Biochemist: The target is a DUF937 domain-containing protein from Cyanobacteriota, possibly a single domain of it: MTTVTPDEITQAHSALTSDPNAIAALKVIEECEGNLEDAFEVLMVESGAEEEGNRQGFGTSLEQFAKKCRDVICQEDFQEEFVDGLSRDLLNALVPVVTAQLAMMGNLPAALAIPVVMYVLKRGVKRFCKSADGES

The starting design is a 73-residue minibinder: NNELRKVSEYERRLEEIKDDPAKIEALMKEFVEDMGADKKMVDKLLAIAKDRGRNLFLAAKRILELHRQKIAQ

Folding the sequences together gives this model.
Amino acid sequence: MTTVTPDEITQAHSALTSDPNAIAALKVIEECEGNLEDAFEVLMVESGAEEEGNRQGFGTSLEQFAKKCRDVICQEDFQEEFVDGLSRDLLNALVPVVTAQLAMMGNLPAALAIPVVMYVLKRGVKRFCKSADGES
Amino acid sequence: NNELRKVSEYERRLEEIKDDPAKIEALMKEFVEDMGADKKMVDKLLAIAKDRGRNLFLAAKRILELHRQKIAQ
Repeated sequence: MTTVTPDEITQAHSALTSDPNAIAALKVIEECEGNLEDAFEVLMVESGAEEEGNRQGFGTSLEQFAKKCRDVICQEDFQEEFVDGLSRDLLNALVPVVTAQLAMMGNLPAALAIPVVMYVLKRGVKRFCKSADGES
Repeated sequence: NNELRKVSEYERRLEEIKDDPAKIEALMKEFVEDMGADKKMVDKLLAIAKDRGRNLFLAAKRILELHRQKIAQ
């Protein structure tokens, strides 16, 4: 279970101010008290993406979706060794590549990218990519 | 328009009962039947809030806002 703080929500909002999908997703994250797994489930339900994920057979959990985005997340340029909090630069770099991957997986809504990226950043990109490689 | 006015009436009624989960669930059932909202989506969103012990008022408020946005399209 991965939870972000109100300060981290504010930081993400500041980093992504011009992205209407981020505005919508961060509102849901805030309403879920920073719980990224719950926010992801709410976004999946309200957009109809939960049924699409079941139909396509790639699961419906935040962790499973993050792992499906492994190849676009785990580029060398994104694997910084020490990052405090939610890096503005990484938020702005990862949101577009995860958004594109979700669109390719089944025309999944862009708002889902926000909790996925925040989940990965809370774990650390390098740590996430190490565990995702074990799944291959 | 009349559908937006009806949503606003549900929002006002929701404020009056915001501390009573049973009344909130009843209001959301009435809303689904009256306004044709997606029952499966509404039930799941309310269930997520209940399972976590979260404020059911906020879940219902979001449901009404989603429907308001759909009408505006």

Where do they meet?

Structural biologist: At a mostly helical, acidic patch of the target, where Asp38, Glu41, Glu46 and Glu50 lie among the nonpolar Val28, Cys32, Val42 and Val45. The binder faces it with helices 3 and 4 and the loop between them. Every structure and outcome here is a prediction, and none comes from a binding measurement. Each design is compared with the template, meaning the best design so far.

Biochemist: What does N55M do in the binder's loop?

Structural biologist: It underperforms in silico. Asn55 has no consistent contact with the target, and the methionine design cannot be placed reliably, so contacts do not explain the loss.

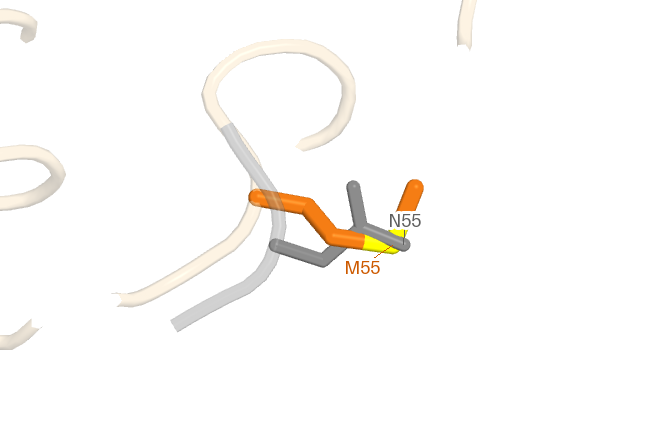
Close-up of N55M, old side chain gray and new orange; target residues, blue in other close-ups, are too distant to appear. Each close-up shows one of several predicted models, with close polar atoms joined by dashes; the description keeps to bonds found in a majority of the models.

Biochemist: And R54K, next door?

Structural biologist: That gives a poorer predicted binder. Arg54 rests against the target's Cys32, hydrogen-bonds to its backbone, and forms salt bridges with Glu33 and Asp38. With lysine, no dependable binding mode emerges. Since lysine keeps the charge, charge alone seems insufficient here.

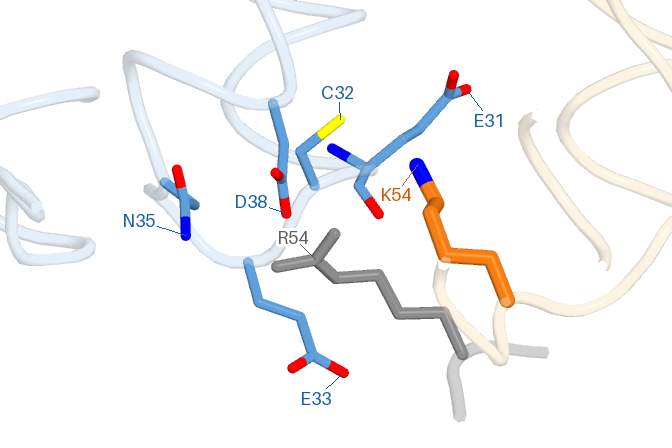
R54K beside the target's Cys32, Glu33 and Asp38.

Biochemist: What about R54S?

Structural biologist: It is expected to hurt too, and the binder's placement is uncertain. Serine can hydrogen-bond, but is probably too short to reach the target's Cys32, Glu33 and Asp38 as arginine does.

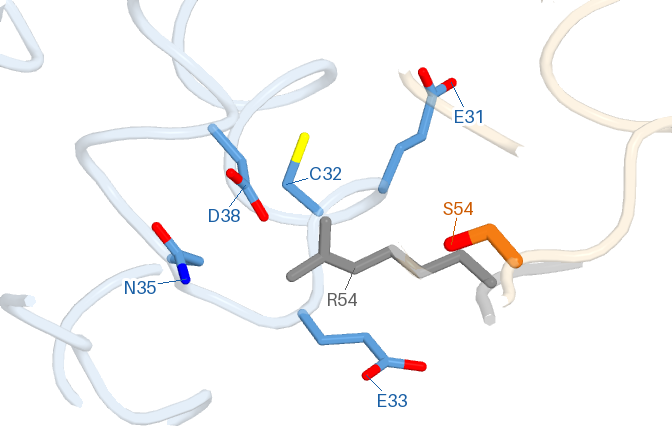
R54S with target residues Cys32, Glu33 and Asp38.

Biochemist: How does L66P fare in helix 4?

Structural biologist: It is predicted to be damaging. The binder's Leu66 lies against the target's Glu46, whereas the proline design finds no convincing fit. Proline lacks the amide hydrogen that a helix uses, so it may distort the backbone as well as remove packing.

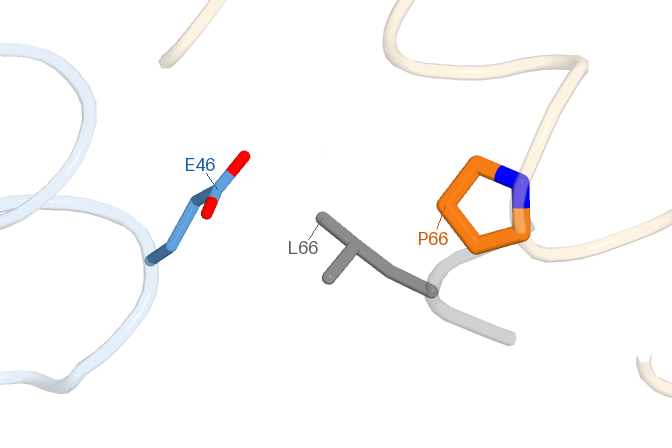
L66P near the target's Glu46.

Biochemist: And R62Q, on the same helix?

Structural biologist: It underperforms badly in silico. Arg62 touches the target's Val28 and forms a salt bridge with Glu46, although it also sits near the like-charged Lys27. The glutamine design has no reliable placement; presumably losing the bridge outweighs any relief from repulsion.

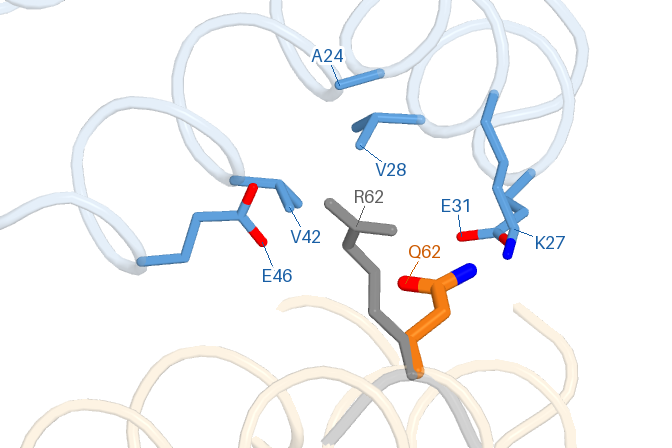
R62Q laid onto the template's pose, with target residues Lys27, Val28 and Glu46.

Biochemist: What happens with A59M, also in helix 4?

Structural biologist: It outperforms the starting design in silico and becomes the template. Ala59 makes no lasting target contact, while Met59 reaches the target's Val42, plausibly burying more nonpolar surface. The binder's Arg62 also gains a salt bridge with the target's Glu31 and is no longer close to Lys27, which may contribute.

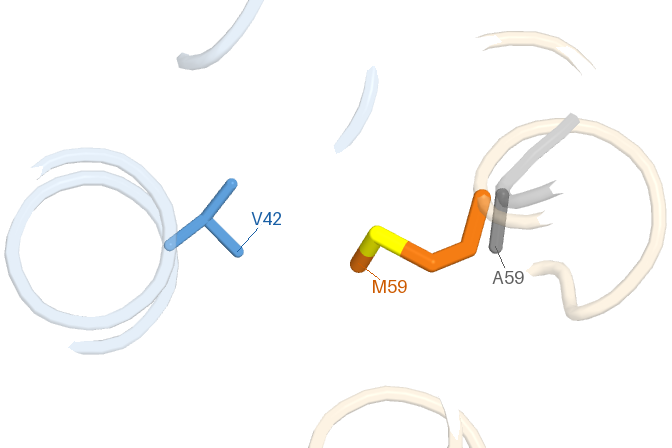
A59M beside the target's Val42.

Biochemist: With Met59 carried forward, what does M41E do?

Structural biologist: It makes a far poorer predicted binder. Met41, in helix 3, lies against the target's Val45 and Glu46, and with glutamate the complex is poorly defined. A negative charge probably suits neither the nonpolar valine nor the neighbouring acid.

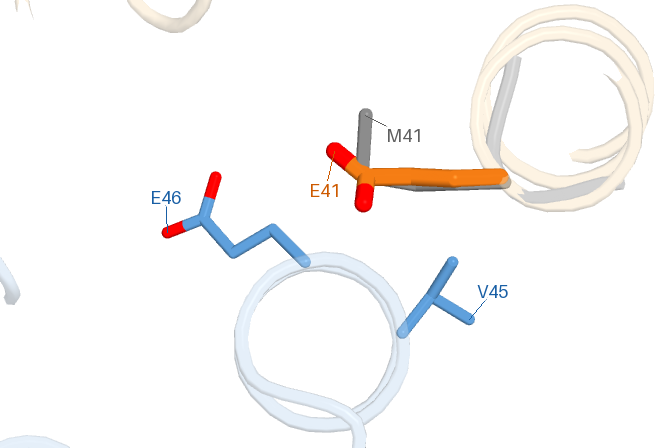
M41E with the target's Val45 and Glu46.

Biochemist: How does R62Q behave on this template?

Structural biologist: Again it is predicted to be severely damaging. Arg62 now bridges to both Glu31 and Glu46 of the target while touching Val28. Neutral glutamine cannot form salt bridges, and no trustworthy arrangement appears, so Met59 evidently does not compensate.

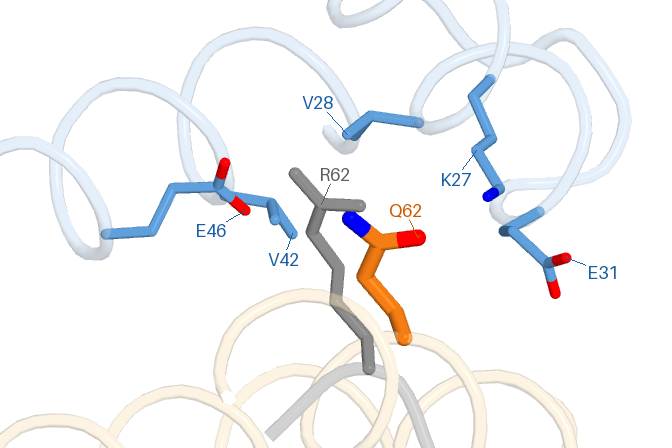
R62Q among target residues Val28, Glu31 and Glu46.

Biochemist: What about L66S?

Structural biologist: It underperforms in silico. Serine only grazes the target's Glu46, against which leucine packs. Glutamate has a nonpolar stem beneath its charge, and the serine and proline results together suggest that covering it is useful.

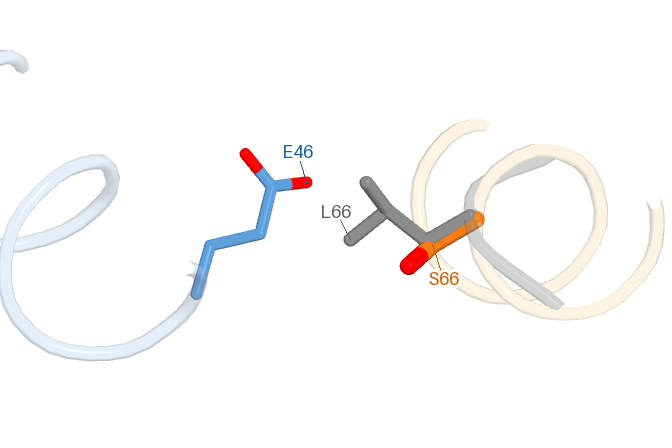
L66S next to the target's Glu46.

Biochemist: And R62A?

Structural biologist: That is expected to hurt greatly, and the design has no well-defined fit. Alanine has neither arginine's charge for the target's Glu31 and Glu46 nor its reach toward Val28. As with glutamine, the inference is that this position needs a long, positive side chain.

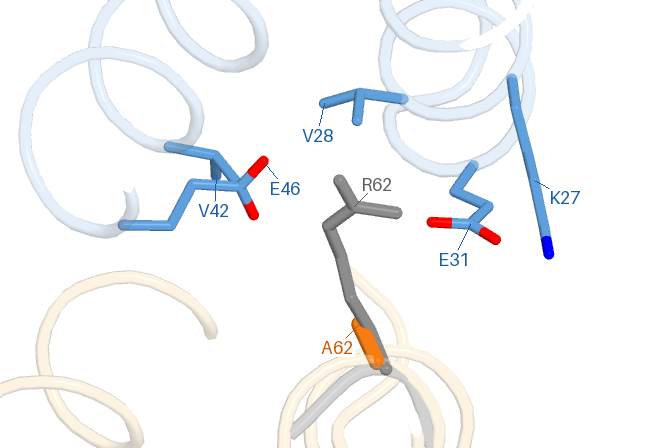
R62A superimposed on the template's pose, with the target's Val28, Glu31 and Glu46.

Biochemist: In helix 3, what does I48T do?

Structural biologist: It yields a much poorer predicted binder. Ile48 nestles against the target's Glu41 and Val42, and the threonine design cannot be positioned with confidence. Threonine is both smaller and more polar, and this edit cannot separate those effects.

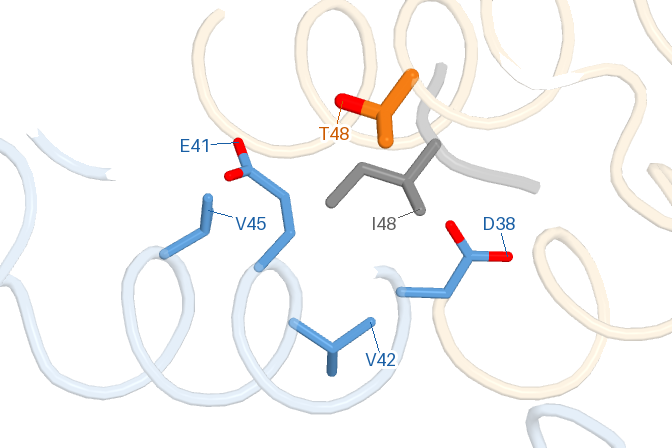
I48T facing target residues Glu41 and Val42.

Biochemist: And R52Q, one turn along?

Structural biologist: It is predicted to be tolerated, with about the same result, so the template keeps Arg52. Arginine forms salt bridges with the target's Asp38 and Glu41. Glutamine still lies against Asp38, and hydrogen-bonds to its backbone and to Glu41, which may substitute for the bridges.

Nearby, the binder's Leu45 and Ile48 leave the target's Val42 for Glu46 and Val45, respectively, and Arg62 loses its bridge to the target's Glu31, all with little net effect.

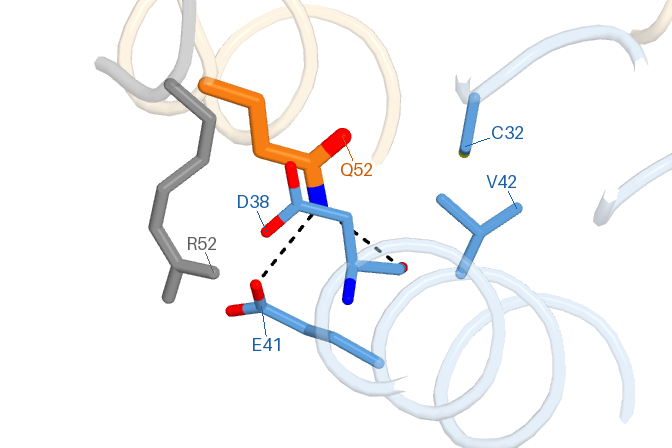
R52Q with the target's Asp38 and Glu41.

Biochemist: What comes of I48W?

Structural biologist: It underperforms by a wide margin in silico, leaving the binding mode unresolved. Tryptophan is largely nonpolar, but its double ring is probably too bulky for the space isoleucine fills against the target's Glu41 and Val42.

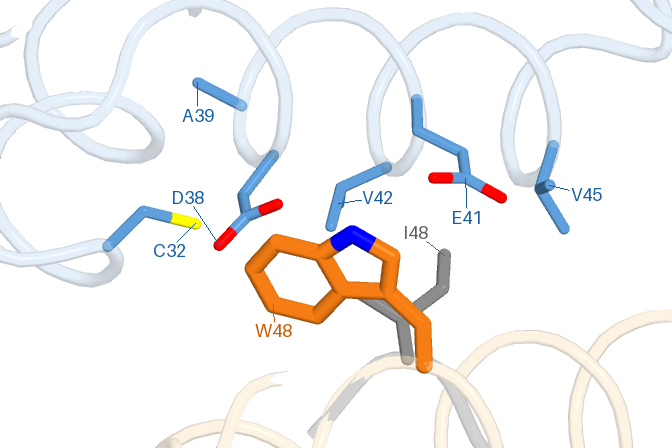
I48W laid onto the template's pose, near target residues Asp38, Glu41, Val42 and Val45.

Biochemist: How about L45M, also in helix 3?

Structural biologist: It is expected to hurt. The binder's Leu45 sits against the target's Val42 and Val45, whereas methionine merely brushes those two and Glu46. The binder's Lys44 gains packing with the target's Glu50, but that is not enough. Branched leucine seems to fit the valines better than a flexible, unbranched chain.

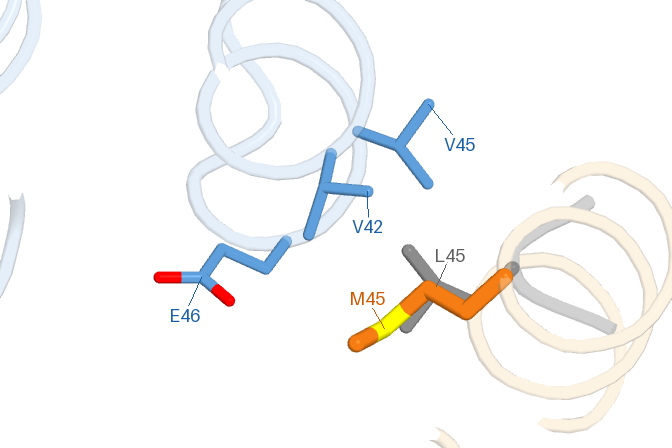
L45M opposite the target's Val42, Val45 and Glu46.

Biochemist: And I48V?

Structural biologist: It is predicted to be highly damaging, and no reliable complex emerges. Valine is nonpolar and just one carbon smaller, so polarity alone is unlikely to explain the threonine result. With tryptophan also faring badly, the surface at the target's Glu41 and Val42 appears to require isoleucine's size and shape.

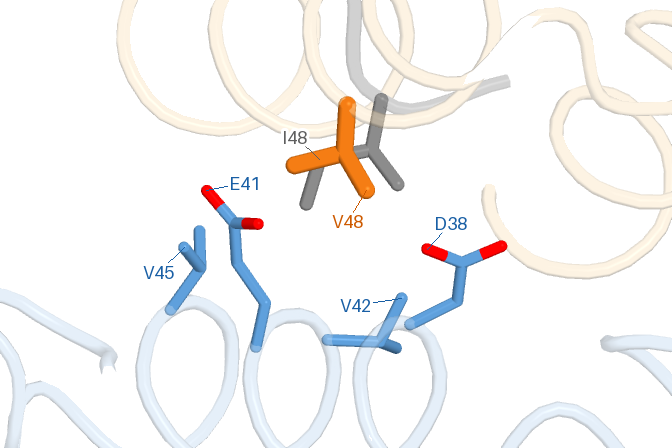
I48V beside target residues Glu41 and Val42.

Biochemist: Back in the loop, what does R54Y do?

Structural biologist: It is predicted to be advantageous, and Tyr54 joins Met59 in the template. In the preceding template, Arg54 touches the target's Cys32 and bridges to Glu33 and Asp38. Tyrosine gives up those bridges but lies against all three residues, hydrogen-bonding to Asp38 and the Cys32 backbone. The gain comes even though the binder's Arg62 loses its bridge to the target's Glu31.

Arginine and tyrosine both offer a flat, hydrogen-bonding group with long reach. Lysine and serine lack that combination, which could explain their results.

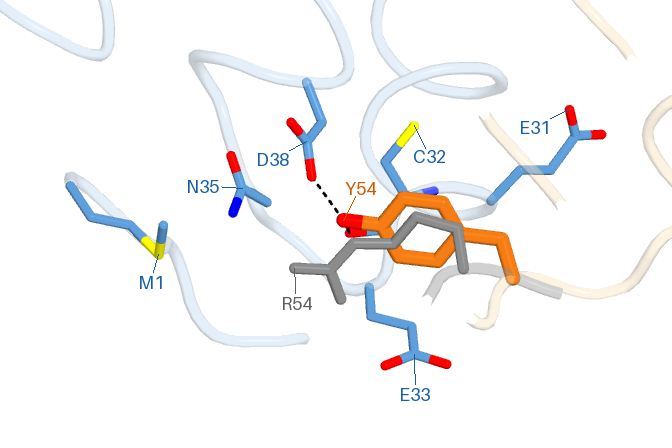
R54Y among the target's Cys32, Glu33 and Asp38.

Biochemist: On that template, how does R62K fare?

Structural biologist: It is a poorer predicted binder. Lysine keeps the salt bridge to the target's Glu46 and adds one to Glu31, but leans on Val42 instead of Val28. Retaining the charge may be why the loss is smaller than with glutamine or alanine, while arginine's shape or its contact with Val28 seems to add something more.

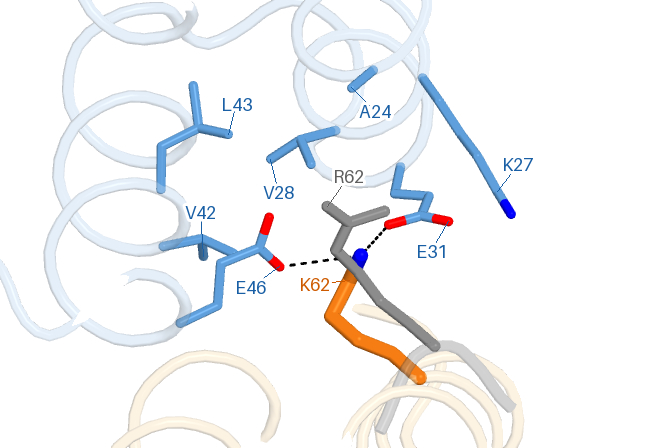
R62K with target residues Val28, Glu31, Val42 and Glu46.

Biochemist: And Y54F?

Structural biologist: It underperforms sharply in silico. Phenylalanine still lies against the target's Cys32, Glu33 and Asp38, but both hydrogen bonds disappear. Only the hydroxyl differs, which points to those bonds as a major part of tyrosine's contribution.

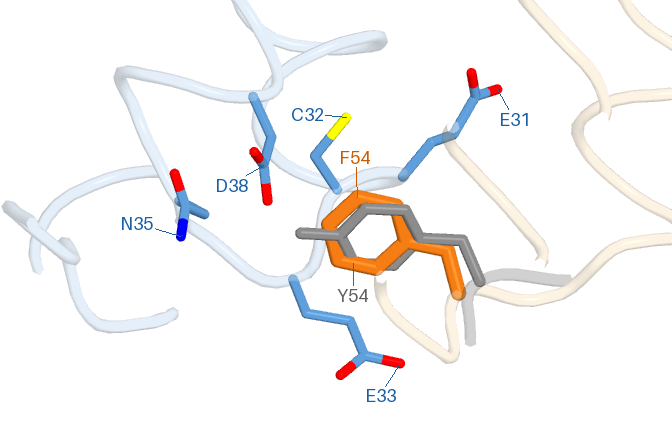
Y54F beside the target's Cys32, Glu33 and Asp38.

Biochemist: Which design is best overall?

Structural biologist: The one carrying A59M and R54Y, a far better predicted binder than the start, with a confidently modelled interface: NNELRKVSEYERRLEEIKDDPAKIEALMKEFVEDMGADKKMVDKLLAIAKDRGYNLFLMAKRILELHRQKIAQ

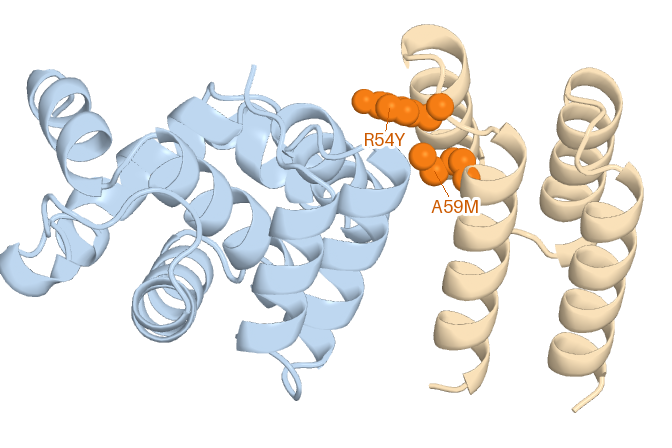
The whole final complex, target pale blue and binder pale orange, with the changed side chains, Met59 and Tyr54, as orange spheres.

Biochemist: So what does this target want from a binder?

Structural biologist: The predictions favor closely fitted nonpolar side chains over the target's Val42, Val45 and adjacent glutamates. The binder supplies Met41, Leu45 and Ile48 from helix 3, and Met59 and Leu66 from helix 4.

Around them, the predictions favor partners for the target's acids: Tyr54 with its hydroxyl for Asp38 and the Cys32 backbone, and Arg62 to pair with Glu46 while covering Val28. Binder position 52 accepts arginine or glutamine. Lys44 pairs with the target's Glu50, though no edit tests it.

In the binder, they argue against an acid at 41, methionine at 45 or 55, a smaller or bulkier residue at 48, lysine, serine or phenylalanine at 54, and serine or proline at 66. At 62, lysine is expected to hurt and a neutral residue much more so. Even conservative edits can cost predicted binding when they lose a close fit or a hydrogen bond.